A tryptophan sits in a loop just ahead of a pair of cysteines in the thioredoxin domain of zebrafish protein disulfide-isomerase tmx3a. That domain was the target for a 72-residue helical minibinder, edited one position at a time. All structures and outcomes here are computed, with each effect on binding drawn from a computational interface score rather than an experiment.

The target sequence: YVEGLDDKFTEFRQNELWLVEFYAPWCAYCHTFEPVWTEVGAELKSLGSPVNVGKIDTTAHTSIATEFNIRGYPTIKLFKGDLSFDYKGPRTKDGIIEFTNRVSG

The starting binder: SEEEKIERVAERVVEMLEAMPGREPAPEEGYRYIRRNFKSDELVKRAIRRSYMRLGVTREKAGEVVEYFMAQ

In silico complex, binder last:
């Protein structure tokens, strides 16, 4: 339910909703957050949400970190076409789902 | 003892990482600190793993971090 993304993500998001985690392999909180992100992907799929869920390793795709001004990890953004929205709430499944439904709706 | 040194070093690395949560340019400082304190790769791996486990990372995921740093 969570798609691994690469640099081509910027080319494929037109007319789609994408909820994306930006992460790094050395990031301790990214590792403890991984089960939560997996649950987010599963729950949005279960709800029939049109939102696609992905993650991208910015150490492997450094141009993405620069383009989206990623300054810390994990960073969670919702992309609605060319618009992006930062999630600044608690890194919990319920918080992220509520944000996603509110912004995407 | 080696175990005691590993714990002291891991505690210091945790302090360094918590002071800069999620900041990409800083993770090498923790690794370099570990490298300065241990000559053997085995002890370096144990210190990395212990540091991340103290931050709440599972042993399996801490092993993945070890692999990342040792491949550098």
């Amino acid at each position: 339910y969570v798609e691994g993304l690469d640099d081509k993500f910027t080319e494929f998001r037109q007319n789609e909703l994408w909820l994306v985690e930006f992460y790094a392999p050395w990031c301790a909180y990214c590792h403890t957050f991984e089960p939560v992100w997996t649950e987010v992907g599963a729950e949005l799929k279960s709800l029939g949400s049109p939102v696609n869920v992905g993650k991208i390793d910015t150490t492997a795709h450094t141009s993405i970190a620069t383009e989206f001004n990623i300054r810390g990890y994990p960073t969670i953004k919702l992309f609605k076409g060319d618009l992006s929205f930062d999630y600044k709430g608690p890194r919990t499944k319920d918080g992220i789902i509520e944000f996603t439904n509110r912004v995407s709706g | 003892s080696e175990e005691e040194k590993i714990e002291r070093v891991a505690e210091r690395v945790v302090e360094m990482l918590e002071a800069m949560p999620g900041r990409e340019p800083a993770p090498e400082e923790g690794y370099r600190y570990i490298r300065r304190n241990f000559k053997s790769d085995e002890l370096v791996k144990r210190a990395i793993r212990r540091s991340y486990m103290r931050l709440g990372v599972t042993r399996e995921k801490a092993g993945e971090v070890v692999e990342y740093f040792m491949a550098q």

At the outset, the binder could not be placed on the target with any confidence.

The first variant, Glu24Asp in the binder's second helix, scored about level with the start. The shorter acid only grazed the target's Trp26, Arg71, Gly72 and Tyr73. Those faint contacts brought no advantage, and the edit was dropped.

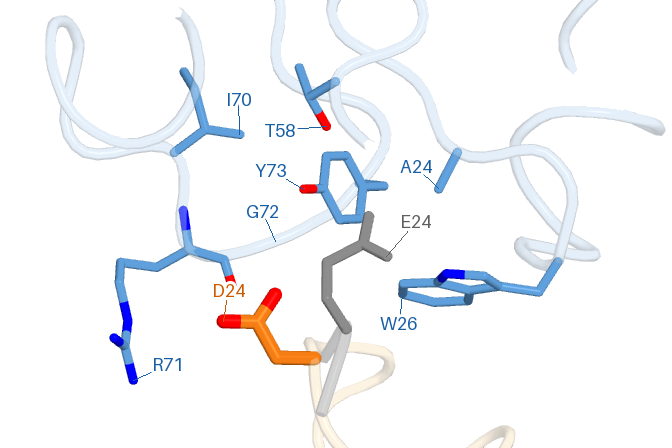
Glu24Asp near the target's Trp26, Arg71, Gly72 and Tyr73, with the old side chain gray, the new one orange and target residues blue. Dashes in these pictures mark polar contacts in a single prediction; only those that persist from model to model count as bonds in the text.

Val65Ile, in the fourth helix, left predicted affinity essentially unchanged. Isoleucine adds one carbon to an already greasy, branched side chain, and the binder's placement remained uncertain. Valine stayed.

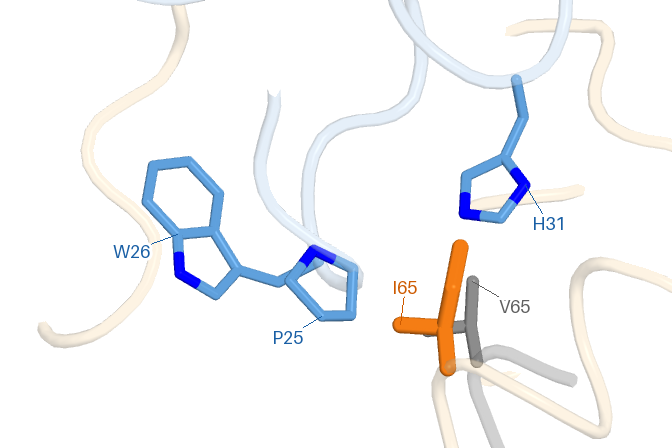
Val65Ile with the target's Pro25, Trp26 and His31.

Glu24Val had a neutral predicted effect. Replacing the acid with a small hydrophobic group produced no reliable docking arrangement, so the starting sequence remained the best design so far.

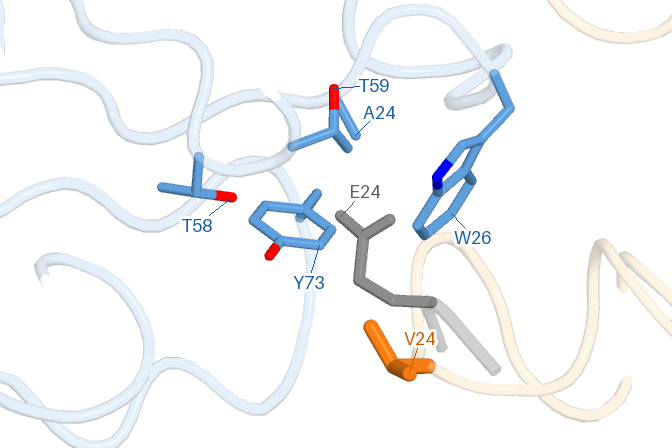
Glu24Val with the target's Trp26, Thr58, Thr59 and Tyr73.

With Tyr68Trp, in the fourth helix, predicted affinity increased. The binder now took up a defined position, its new indole lying against the target's Pro25 and Trp26. Proline and tryptophan rings both make good partners for a broad aromatic face, and the larger ring system probably covered them in a way tyrosine could not. The edit was carried forward.

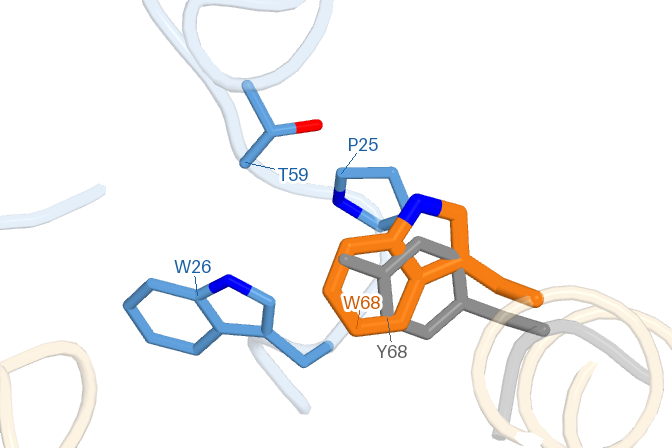
Tyr68Trp with the target's Pro25, Trp26 and Thr59.

Tyr52Phe, in the third helix, scored far below the best design so far. The tyrosine had rested against the target's Trp26 and Ala28 and made a hydrogen bond to the Trp26 backbone. Phenylalanine lacks only the hydroxyl, yet the model could no longer settle on a placement. That hydrogen bond seems to have helped hold the binder in register, and tyrosine was retained.

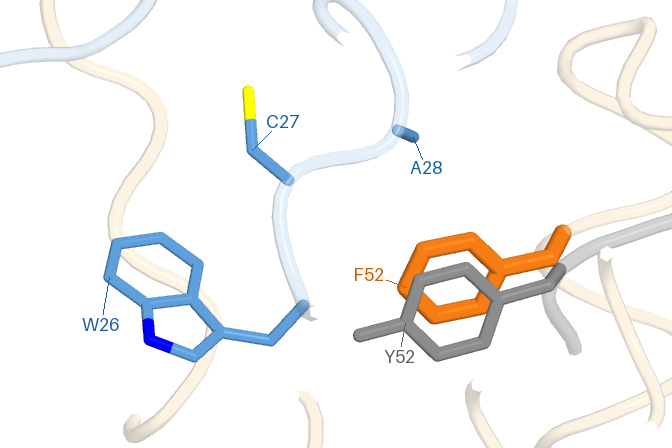
Tyr52Phe with the target's Trp26, Cys27 and Ala28.

The modelled interface improved with Glu28Leu, in the second helix. Neither side chain made a lasting contact with the target, so direct interactions do not explain the gain. Elsewhere, the binder's Gly22 acquired a backbone-to-backbone hydrogen bond with the target's Tyr73. Leucine may have influenced how the nearby loop sat, though that is only an inference. It joined Trp68 in the best design so far.

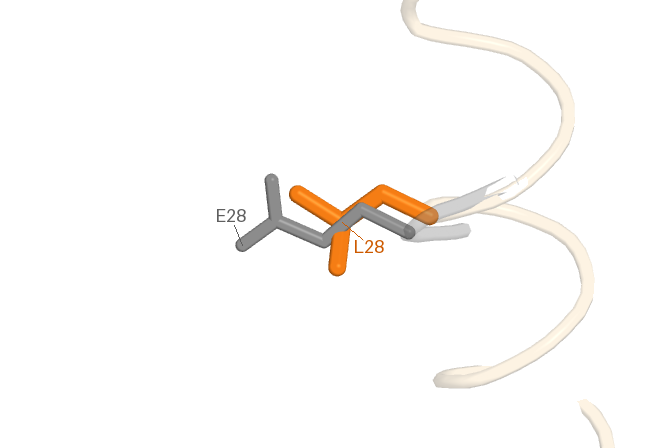
Glu28Leu, with no target residue near enough to be drawn.

Phe69Val, in the fourth helix, had a strongly negative predicted effect. The phenylalanine ring had leaned on the target's Trp26, and with valine there the binder's position became uncertain again. A short, branched side chain presumably could not reach across the same space, and it is also less comfortable in a helix. Phenylalanine stayed.

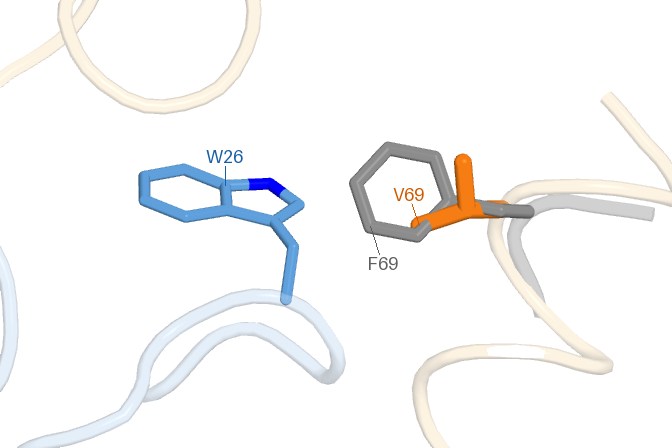
Phe69Val with the target's Trp26.

Pro27Ala, in the second helix, was far superior by the score. Both proline and alanine sat against the target's Trp26, so the contacts alone do not account for so large a change. Proline restricts the backbone and lacks the amide hydrogen used in helical bonding, whereas alanine favors a helix and takes up little room. The edit may have let this segment settle more closely around the target's indole. It was kept, making Tyr68Trp+Glu28Leu+Pro27Ala the best design so far.

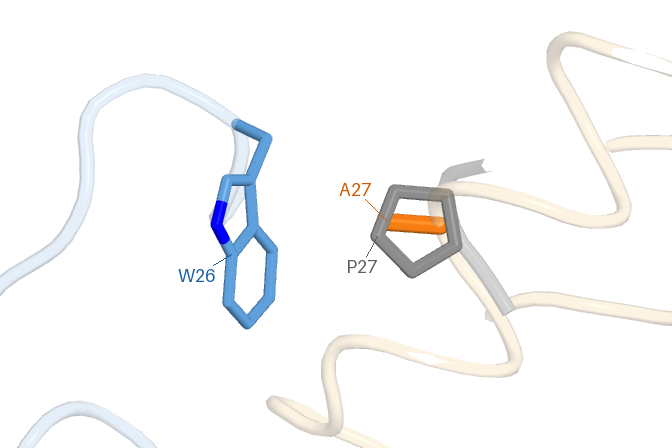
Pro27Ala with the target's Trp26.

Predicted affinity decreased sharply with Leu55Arg, in the third helix. Arginine still touched the target's Ala28, as leucine had, but other parts of the interface rearranged. The binder lost the contacts of Pro21 with the target's Tyr29 and Ala27 with Trp26, along with the hydrogen bond from Gly22 to Tyr73. Instead, its Leu17 met Trp26, while its Glu18 met Cys27 and hydrogen-bonded to the backbone of the target's Ala28. A long, charged side chain apparently fitted this small nonpolar spot poorly enough to shift the binder, and the edit was discarded.

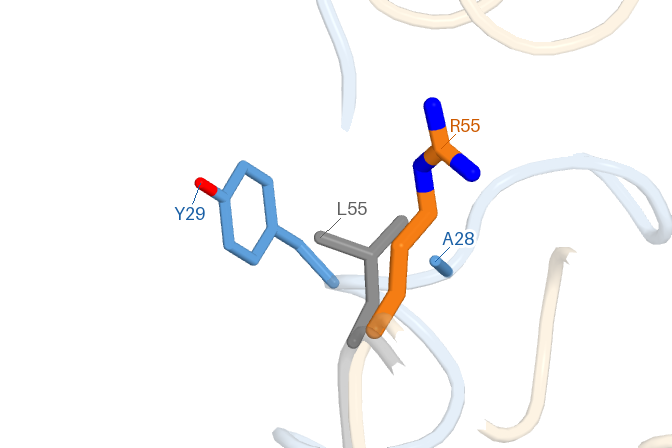
Leu55Arg with the target's Ala28 and Tyr29.

Tyr52Phe was tried again, now with Leu28 and Ala27 present, and scored below the best design so far. This time the binder stayed docked, and the ring still lay against the target's Trp26 and Ala28. The missing interaction was the hydrogen bond to the Trp26 backbone, which makes the hydroxyl's value easier to see. The rest of the interface probably cushioned the loss, but tyrosine was still preferred.

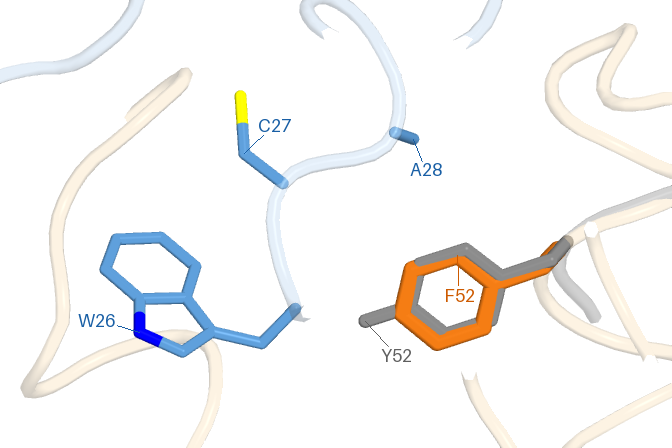
Tyr52Phe with the target's Trp26, Cys27 and Ala28.

The modelled interface deteriorated badly with Trp68Lys. By this stage the binder's tryptophan spanned the target's Pro25, Trp26 and Thr59. Lysine kept the Pro25 contact and formed a hydrogen bond to Thr59, but no longer touched Trp26. A polar bond on a flexible chain seems to have been poor compensation for a wide, rigid surface. That reading also fits the earlier advantage of tryptophan over tyrosine, and Trp68 remained.

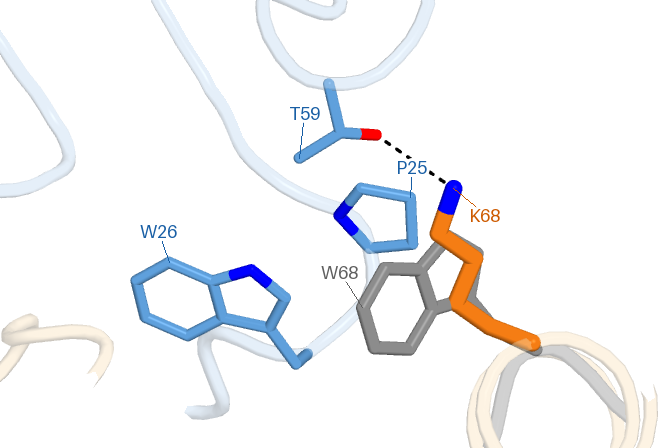
Trp68Lys with the target's Pro25, Trp26 and Thr59.

Glu24Arg made no appreciable difference to predicted affinity. Glutamate lay alongside the target's Trp26, and arginine did the same despite its opposite charge. Together with the earlier aspartate and valine variants, this suggested that the contact asked for no particular side-chain chemistry. Glutamate was left in place.

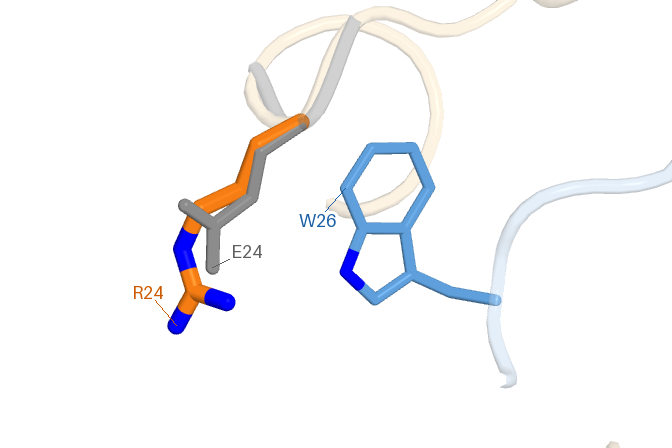
Glu24Arg with the target's Trp26.

Arg23Met, in the loop before the second helix, scored on a par with the best design so far. Arginine had run along the target's Arg71 and Gly72, while methionine touched just Arg71. The positive charge therefore looked dispensable, perhaps because a long, neutral chain could supply similar packing. With nothing gained, the edit was not adopted.

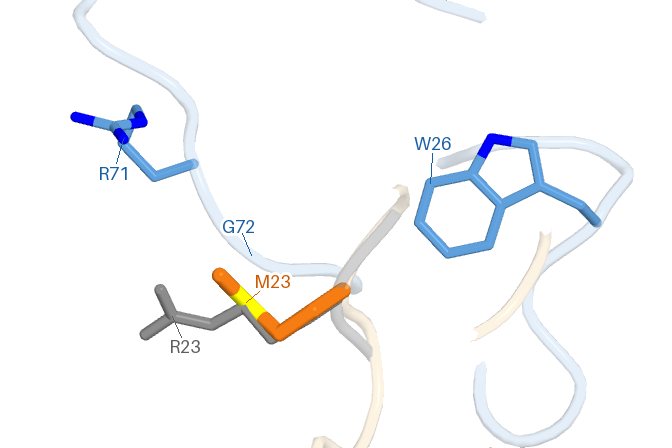
Arg23Met with the target's Trp26, Arg71 and Gly72.

Leu55Phe was inferior by the score. Leucine had contacted the target's Ala28, and phenylalanine extended that reach to Tyr29 and Thr32. Touching more residues did not amount to a better fit. Since arginine had also done poorly here, the likeliest reading is that this spot suited a moderately sized aliphatic group, with larger ones awkward to accommodate. Leucine stayed.

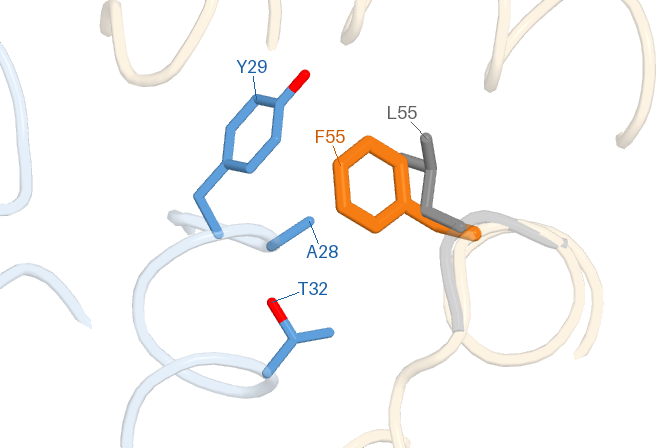
Leu55Phe with the target's Ala28, Tyr29 and Thr32.

For Arg23Ala, the predicted effect was negative. Cutting the side chain back to a methyl group removed its contacts with the target's Arg71 and Gly72 and left only a glancing touch on Trp26. Methionine had been tolerated, so the useful feature was probably enough length to reach Arg71. The binder kept its arginine.

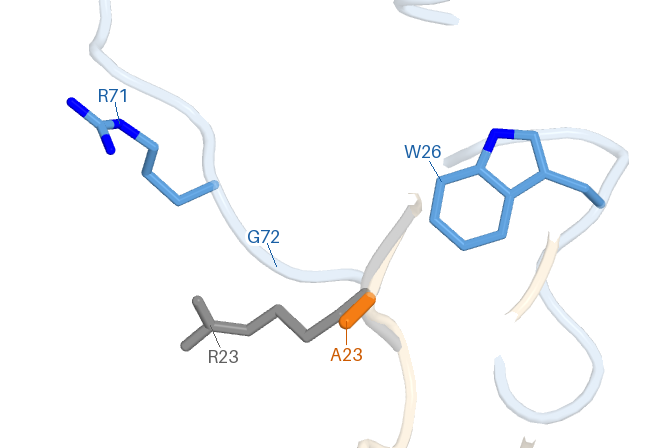
Arg23Ala with the target's Trp26, Arg71 and Gly72.

Lys61Leu, in the fourth helix, decreased predicted affinity by a wide margin. Lysine had done two jobs, lying against the target's His31 and forming a salt bridge with Glu34. Leucine offers nonpolar surface but cannot pair with a carboxylate, and the variant had no dependable placement. The charge pair likely helped anchor this side of the interface, so lysine was retained.

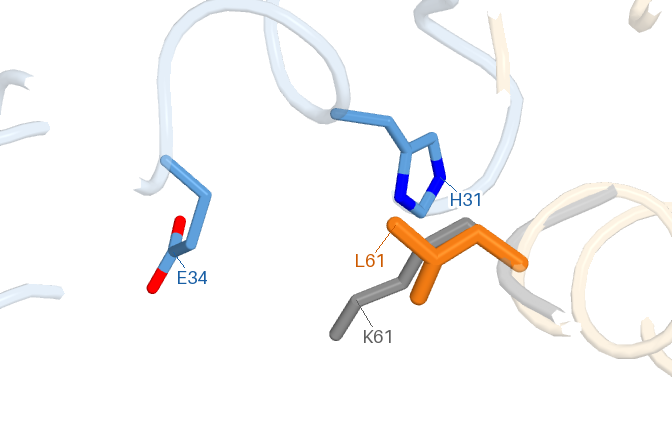
Lys61Leu with the target's His31 and Glu34.

With Glu64Thr, also in the fourth helix, the modelled interface held steady. Both residues merely brushed the target's His31, as might be expected at the fringe of a site. The binder's Lys61 picked up a hydrogen bond to the His31 backbone, but it brought no clear benefit, and the edit was set aside.

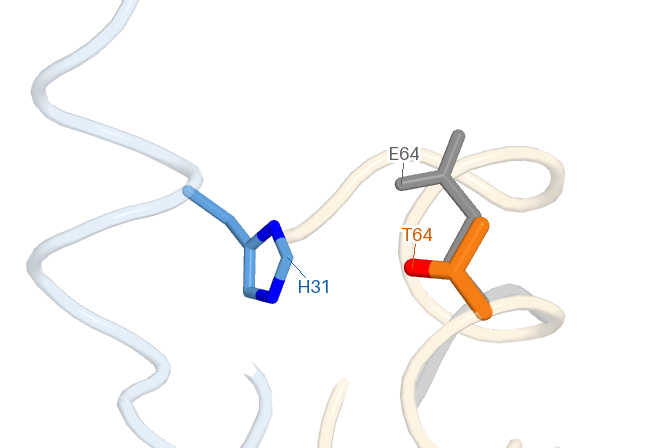
Glu64Thr with the target's His31.

Glu18Arg, in the first helix, scored much the same as the best design so far. Either side chain made only marginal contact with the target's Tyr29, which probably explains why reversing the charge mattered so little. Glutamate stayed.

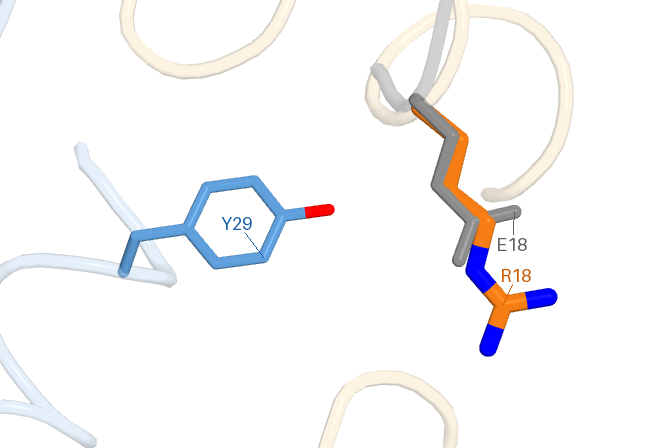
Glu18Arg with the target's Tyr29.

Gly22Phe, in the loop after the first helix, had a large negative predicted effect. The new ring found the target's Tyr29, but the backbone hydrogen bond to Tyr73 disappeared. Glycine can adopt unusual backbone angles and lets a chain approach another very closely. A bulky side chain plausibly prevented that approach, and the edit was rejected.

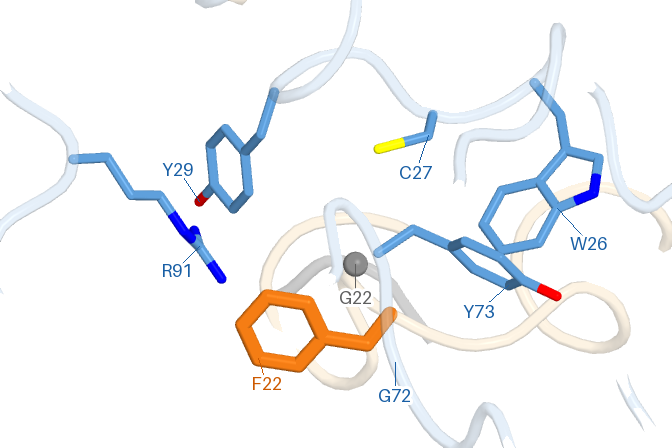
Gly22Phe with the target's Trp26, Tyr29, Gly72 and Tyr73.

The best design overall was Tyr68Trp+Glu28Leu+Pro27Ala, which scored far above the start and had a confidently modelled interface.

Its sequence: SEEEKIERVAERVVEMLEAMPGREPAALEGYRYIRRNFKSDELVKRAIRRSYMRLGVTREKAGEVVEWFMAQ

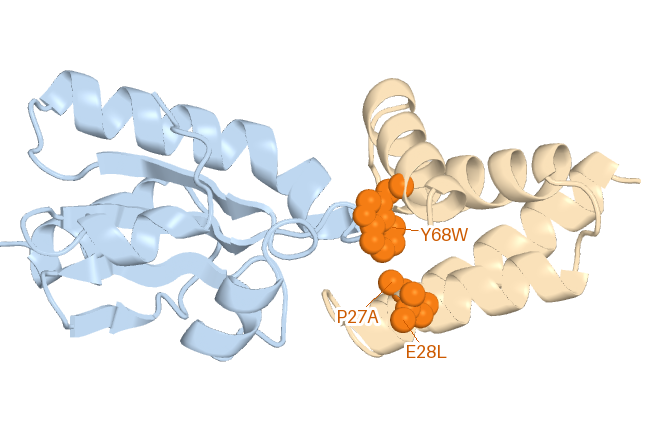
The final complex, with the target pale blue, the binder pale orange and the side chains that differ from the start as orange spheres.

For this target, the predictions favored surrounding Trp26 with well-fitted side chains. The binder did best with tryptophan at 68, spanning the target's Pro25, Trp26 and Thr59, phenylalanine at 69, and alanine in place of proline at 27. Tyrosine at 52 supplied both a ring for packing and a hydroxyl for the Trp26 backbone.

Along the target's helix, the models preferred leucine at binder position 55 against Ala28, and lysine at 61 to pair with Glu34. The binder's Val57 and Val65 also contacted His31, and its Pro21 met Tyr29, though their importance was not established. At the target's other loop, the predictions favored glycine at binder position 22 for the backbone bond to Tyr73, and a long side chain at 23 to reach Arg71. Leucine at 28 helped without touching the target, while positions 18, 24 and 64 tolerated the substitutions tried.

The predictions argued against shrinking the aromatics at 68 and 69, removing the hydroxyl at 52 or the charge at 61, shortening 23, and adding bulk at 22 or 55. Several of those edits created new contacts and still scored lower, so a new contact has to be weighed against what it displaces.